# Designing a minibinder against a DUF3291 protein

An arginine on one of the target's helices offers a partner two kinds of chemistry: a charged tip for salt bridges and hydrogen bonds, and a long stem to lean against. Our target is a DUF3291 domain-containing protein from Alphaproteobacteria, and our binder has 79 residues.

Target sequence: MHHLAVYNFNNFRVRADEPVNQGFHDRNDLNFQAAETSEGFVARSGYEGEERPESWGPQVFPRFHIDNGDGWAPATLSLWRDLTALYAFTYSAIHIEAMRNARQWFDRHTWPPYVLWWVSEGHVPTWQDGCERLEHLHDHGSSSFAFDFKTPFDPDGHRTAFDRAAVPR

Starting binder: GGPFIVFEFDAYTDILEVWAQSPDDPGNMRKFAIPAPASPADARRLYRQLRAAGFSKRDAAFIKAETIRVLKLLREYAN

Backbone model:
């Protein structure tokens, strides 16, 4: 009936094409491949100017965006079967490696790095949706509209307890 | 089920936040912290803190083991 949407966003410290960011770009395709082969992955947005996957609406960024002159920022938007599937990917080896290297590439920020929400099966969220949900999480805290793993909600909008036993070791 | 764990790494302070919820106390995420990299003493302290917070021996051991796994991955990718 529902899929779990996740949007994440960061600011690059410098323009995306600067050499210091090469480590991010080298790993980006591996992270997409890891997500796309994970159990419970449903789909992800592509980016404007790329043929596949299709971009889910015009690419926009939240109000936290700092434009380094190229209009770019690292962001992803994807759909997952449920909290268990997304959790397993989030703490996979390849994704943890990206977390370790973040200070090389990204500005430190005081807003949440990601946001979760439920969508009806068959609905494709947009980049605008992701921005609005992230801003809402920052402005109001976790709710059924926008949450994180620390305060998760189910598709009916009720606060839920996630069962860790289903997550791979 | 088992305990639910959320890891949040602050790359600027090298602190790994460990948020954990006991299946016996749903909706109550408890926050712990451990340096990355961690010493064996840091891991023992995390276990003691979890036990003091009311996690069972089984759940505290599980959370510590998962934390060590994440700490190992963080170390393997550090320069």
């Amino acid at each position: 009936m529902h899929h779990l949407a996740v949007y994440n966003f960061n600011n690059f410290r410098v323009r995306a094409d600067e050499p210091v960011n090469q480590g991010f770009h080298d790993r980006n395709d591996l992270n997409f491949q890891a997500a796309e082969t994970s159990e419970g992955f449903v789909a992800r947005s592509g980016y404007e100017g790329e043929e596949r996957p299709e971009s889910w609406g015009p690419q926009v960024f939240p109000r936290f965006h700092i434009d380094n002159g190229d209009g770019w920022a690292p962001a992803t938007l994807s759909l997952w079967r449920d909290l268990t599937a997304l959790y397993a990917f989030t703490y996979s080896a390849i994704h943890i490696e990206a977390m370790r290297n973040a200070r090389q590439w990204f500005d430190r920020h005081t807003w949440p790095p990601y946001v979760l929400w439920w969508v009806s099966e068959g609905h494709v969220p947009t980049w605008q949706d992701g921005c609005e949900r992230l801003e809402h999480l920052h402005d109001h805290g976790s709710s059924s509209f926008a949450f994180d793993f620390k305060t998760p909600f189910d598709p009916d909008g009720h606060r839920t307890a996630f069962d860790r036993a289903a997550v791979p070791r | 089920g088992g305990p639910f764990i959320v890891f949040e790494f602050d790359a600027y302070t090298d602190i790994l936040e460990v948020w954990a919820q006991s299946p016996d106390d749903p909706g109550n995420m408890r926050k712990f912290a451990i340096p990355a990299p961690a010493s064996p003493a840091d891991a023992r302290r995390l276990y003691r803190q979890l036990r003091a917070a009311g996690f069972s021996k089984r759940d505290a051991a599980f959370i510590k083991a998962e934390t060590i796994r994440v700490l190992k991955l963080l170390r393997e990718y550090a320069n």

That arginine is R103, and together with target R100 it initially pairs with binder D14. The binder's first strand runs along target Y87, Y91 and F149, while its second helix covers target I96.

Every structure and effect here comes from a computed prediction, not a measurement. Each round mutates the incumbent, the best binder so far.

## 1. V6I+A52D

Would you class V6I+A52D as affinity-enhancing, affinity-reducing or neutral? Neutral, by prediction, so the starting design stays.

In the first strand, V6 touches target F149 and K150. The longer isoleucine keeps F149 and exchanges K150 for target Y87 and Y91, perhaps an even trade. Position 52, in the first helix, has no lasting contact in either form.

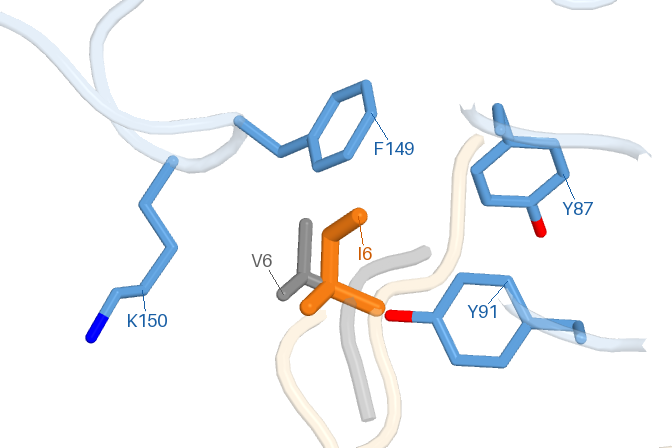
V6I beside target Y87, Y91, F149 and K150, with the old side chain gray, the new one orange and target residues blue. Each close-up shows one of several predicted models, with close polar atoms joined by dashes; the discussion ignores those that don't recur across predictions.

## 2. D14Y

What is your call on D14Y: keep, cut or indifferent? Keep; predicted binding improves, and this becomes the incumbent.

The loop aspartate gives up its salt bridges to target R100 and R103, and the tyrosine lies against R103 and hydrogen-bonds to it. A ring may suit arginine's flat tip, although other contacts change too: binder F9, for one, leaves target M99 and R100.

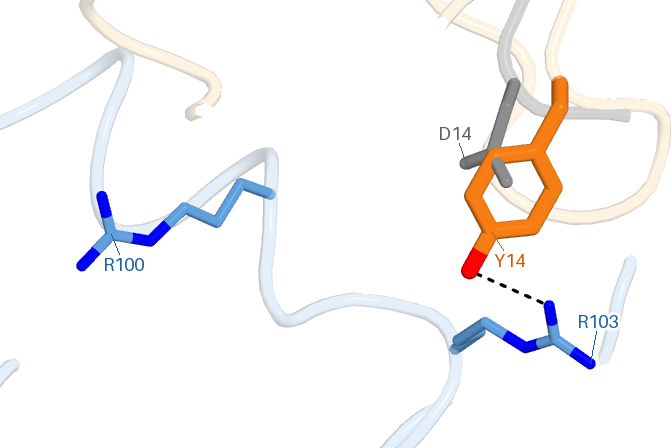
D14Y with target R100 and R103.

## 3. G1K

Is the G1K variant a weaker or stronger partner? Weaker, the model suggests, and we discard it.

The terminal glycine only grazes target R164, and lysine only grazes target D163 and A165. Extra positive charge near an arginine could be unwelcome, but such faint contacts explain little.

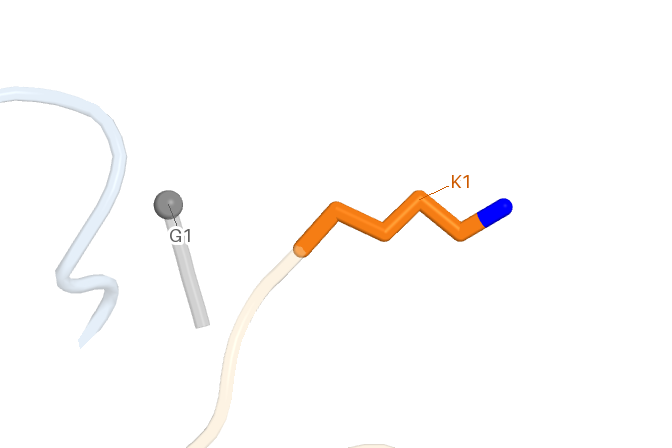
G1K, with the old binder laid onto the new pose and no target residue near enough to draw.

## 4. F9I

Does F9I enhance affinity, reduce it or leave it alone? It enhances predicted affinity and is carried forward.

The incumbent's F9, just past the first strand, has no stable partner, while isoleucine brushes target M99. Target R103 also swaps its hydrogen bond from the backbone of binder A11 to that of A36. The smaller, branched side chain may let the loop settle better.

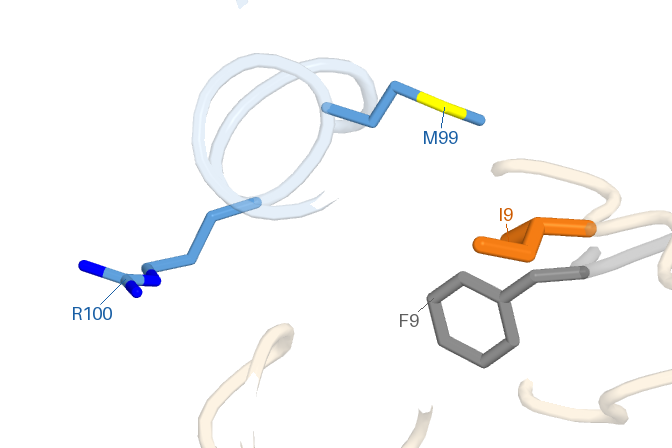
F9I with target M99 and R100.

## 5. F7Y

Keep, cut or indifferent for F7Y? Indifferent; computed binding is flat, so F7 stays.

Either ring rests against target Y91, and the strand's backbone hydrogen bond to that tyrosine persists. The added hydroxyl seems to have little to offer.

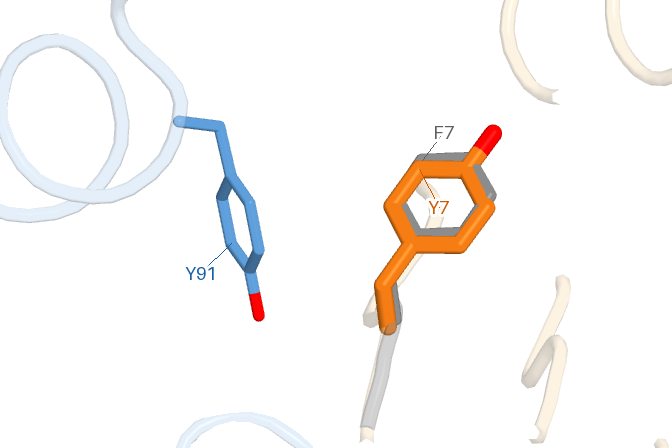
F7Y with target Y91.

## 6. Y14D+Y77G

Does Y14D+Y77G make a weaker or stronger partner? Weaker, as modelled, and the incumbent holds.

Aspartate replaces the ring's contact with target R103 by a salt bridge, and binder A36 loses its bond to that arginine. Near the binder's end, Y77 has no regular contact, and glycine skims target R100. Either lost packing or a looser tail could be responsible.

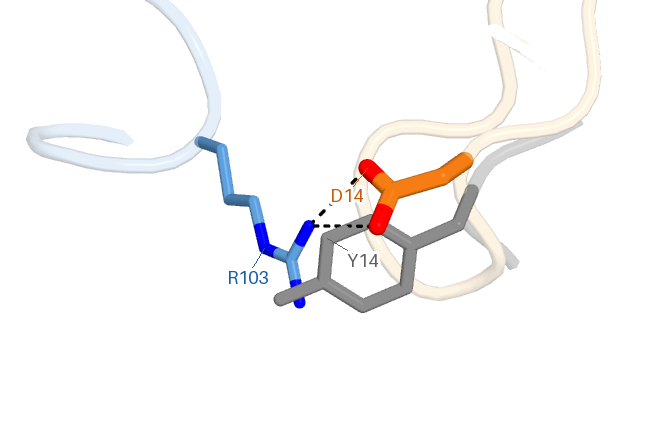
Y14D with target R103.

## 7. F4E+V70Q

How would you classify the effect of F4E+V70Q on affinity? Reducing, in the prediction, so neither mutation survives.

F4, in the first strand, nestles among target Y87, F149 and F162, whereas glutamate meets target A161 instead. In the second helix, V70 covers target I96, whereas glutamine scarcely reaches target Y91. The binder shifts, and the I5 backbone loses its bond to target Y87. Polar groups probably suit these oily patches poorly, though we cannot divide the blame.

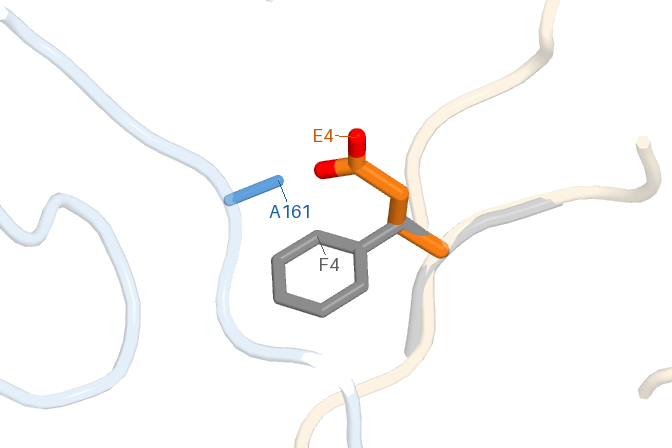
F4E with target A161, the old binder laid onto the new pose.

## 8. F62E+Y77G

Would you keep F62E+Y77G, cut it or shrug? Shrug; predicted binding is about level, and the incumbent remains.

F62, in the second helix, leans on target R164. Glutamate might seem a natural mate for that arginine, yet forms no lasting contact, and G77 again skims target R100. New backbone hydrogen bonds from binder G1 and G2 to target V167 and R164 may offset the losses.

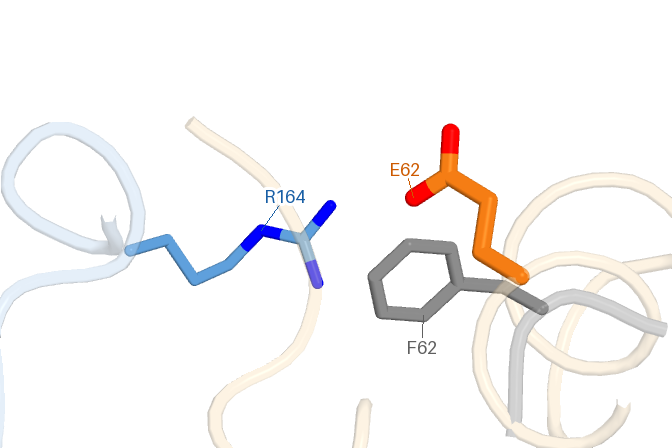
F62E with target R164.

## 9. Y14D+A78E

Is Y14D+A78E a weaker or stronger partner? Stronger, the prediction says, and it takes over as incumbent.

Position 14 returns to aspartate and hardly reaches target R103, while position 78, in the tail, holds no target residue before or after. The gains lie elsewhere: the backbone of binder T13 bonds to target R103, and binder L74 meets target R100. Added negative charge may suit this arginine-rich face, but neither mutation is tested alone here, and Y14D also belongs to the losing pair in round 6.

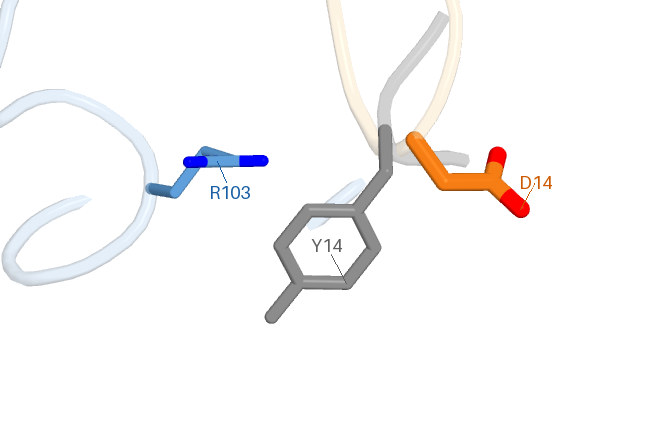
Y14D with target R103.

## 10. P37D

Is P37D affinity-enhancing, affinity-reducing or neutral? Sharply reducing, as computed, so proline stays.

Neither residue at this loop position engages the target, yet the binder moves. T13 loses its bond to target R103, and binder L73 loses target E97 and its backbone bond to R100. Proline's rigidity may support the interface from a distance.

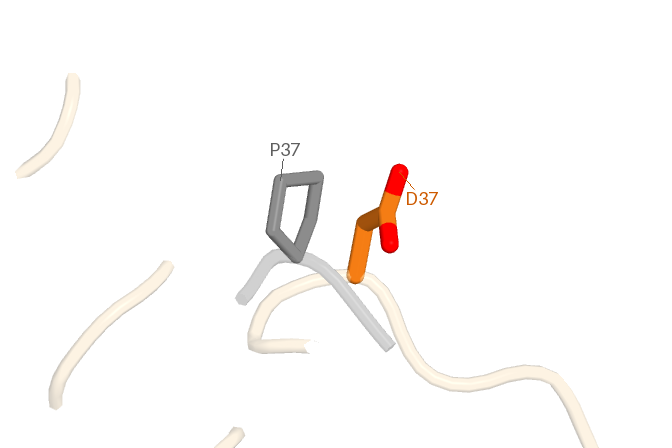
P37D, with no target residue near enough to draw.

## 11. I9F

Your call on I9F: keep, cut or indifferent? Cut; modelled binding worsens greatly.

In this incumbent, I9 sits against target I96. Phenylalanine lies on target M99 and R100 instead, the pose changes, and the backbone bonds from binder T13 and L73 disappear. This agrees with round 4 and suggests that the ring is too bulky for the favored arrangement.

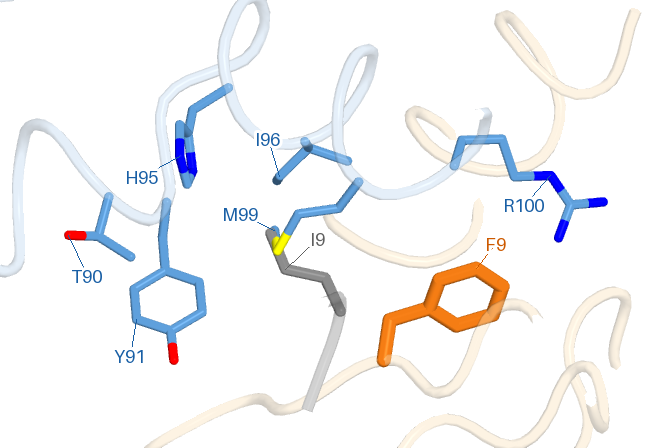
I9F among target T90, Y91, H95, I96, M99 and R100.

## 12. R75Q

Weaker or stronger with R75Q? Much weaker, by prediction, and we retain arginine.

R75, just past the second helix, lies against target R100 despite their like charges. Glutamine removes the apparent repulsion but also the contact, and the binder shifts, pulling L73 off target I96 and E97. Arginines can stack their flat tips, which may be what makes this pairing worthwhile.

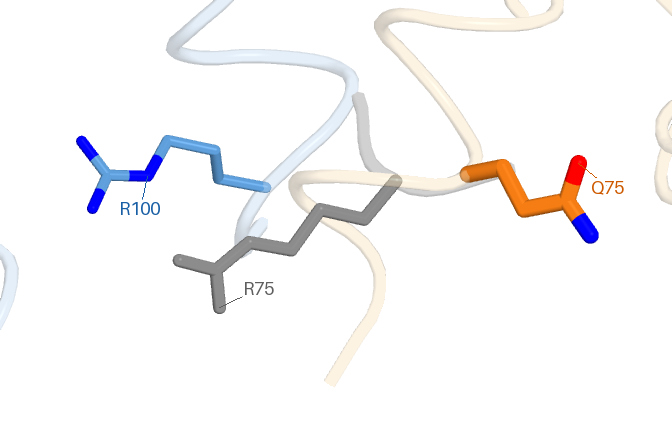
R75Q with target R100.

## 13. F62E+Y77G

On the present incumbent, does F62E+Y77G raise affinity, lower it or do neither? It lowers predicted affinity steeply and is dropped.

F62 only lightly touches target R164 and R169, glutamate holds neither, and position 77 is unengaged in both forms. Those small changes hardly explain the result, but the backbone bonds from binder T13 and L73 vanish too. A pair tolerated in round 8 may be costly now because it disturbs contacts acquired since.

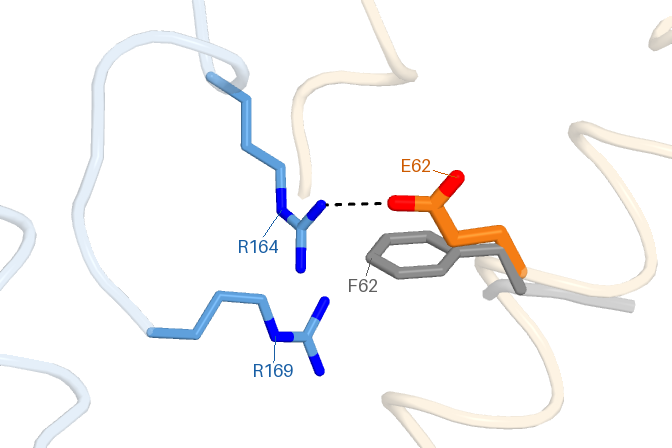
F62E with target R164 and R169.

## 14. R75E

Should we keep R75E, cut it or call it indifferent? Cut; binding is expected to be far worse.

Glutamate could in principle pair with target R100, but no stable contact forms. Binder D14 bridges to R100 instead, while T13 and L73 lose their backbone bonds to the target. With both neutral and acidic replacements failing, arginine's reach and shape seem to outweigh charge matching.

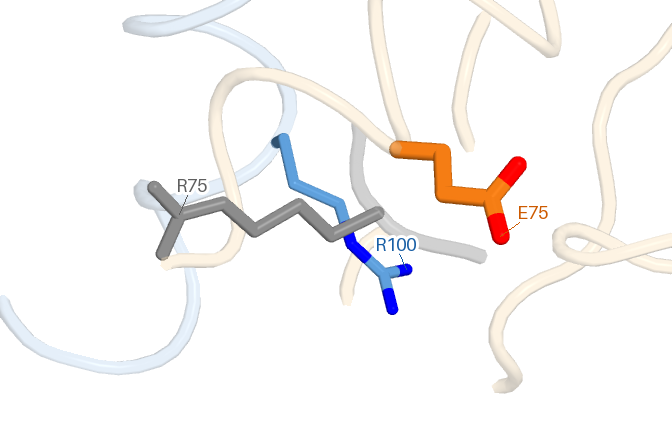
R75E with target R100.

## 15. I9F+Y77G

Will I9F+Y77G be a weaker or stronger partner? Far weaker, in the model, so the incumbent stands.

Binder position 9 again trades target I96 for M99 and R100, and the pose moves. The G77 backbone gains a hydrogen bond to target N101, but those from binder T13 and L73 are lost. Round 11 suggests that I9F alone could account for the fall.

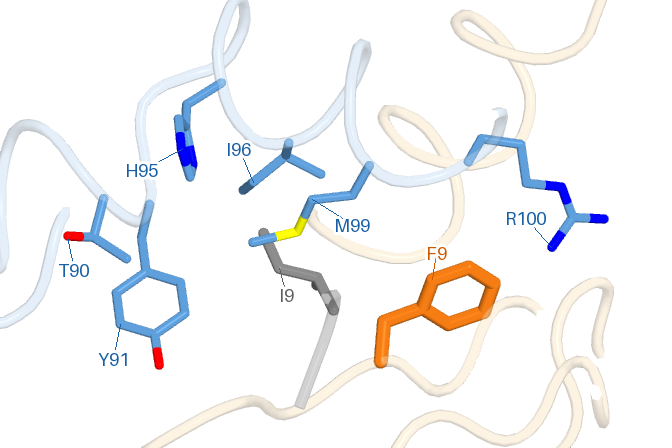
I9F among target T90, Y91, H95, I96, M99 and R100.

## 16. E8K+E76R

Where does E8K+E76R belong: enhancing, reducing or neutral? It greatly reduces predicted affinity and is rejected.

Both loop glutamates form salt bridges, E8 with target K150 and E76 with target R103. Reversing them would set positive against positive at both sites, a plausible cause. The model cannot place this variant reliably, however, so its contacts are unknown, and we cannot separate the two mutations.

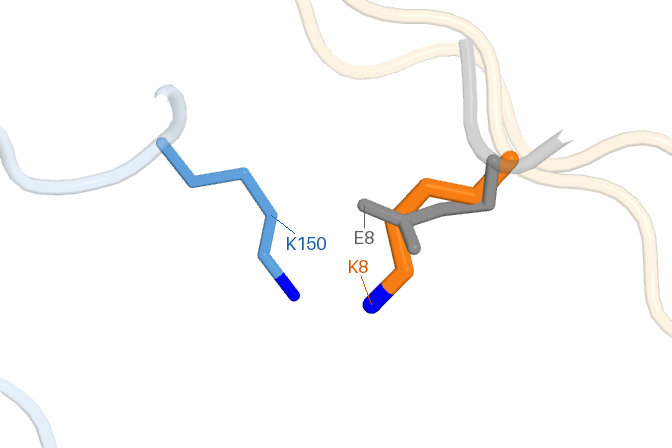
E8K with target K150, the variant laid onto the earlier design's pose.

## What the target wants

The best design comes from round 9. With position 14 back to aspartate, it differs from the start only by F9I+A78E, yet its predicted binding is far better and its interface is modelled with confidence.

Final binder: GGPFIVFEIDAYTDILEVWAQSPDDPGNMRKFAIPAPASPADARRLYRQLRAAGFSKRDAAFIKAETIRVLKLLREYEN

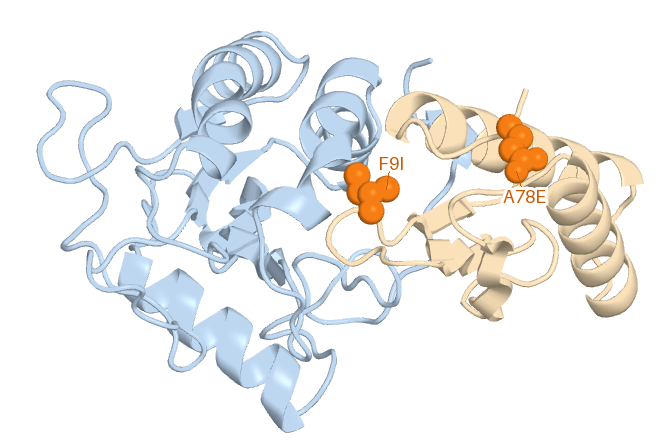
The final complex, with the target pale blue, the binder pale orange and the side chains changed by F9I+A78E as orange spheres.

The predictions favor a hydrophobic first strand, with F4 among target Y87, F149 and F162, an aliphatic residue at 6, and either phenylalanine or tyrosine at 7 against target Y91. Around target I96 they favor aliphatic side chains: binder I9, V70, L73 and L74.

At the positively charged rim, the preferred design pairs binder E8, E66 and E76 with target K150, R164 and R103, respectively. It also keeps binder R75 against target R100, along with backbone bonds from T13 to target R103 and from L73 to target R100.

The predictions disfavor phenylalanine at 9, lysine at 1, polar replacements at 4 and 70 together, and positive charges at 8 and 76 together. They also caution against replacing R75 to relieve its apparent charge clash, or treating P37 and the F62 and Y77 pair as spare because they make so little contact.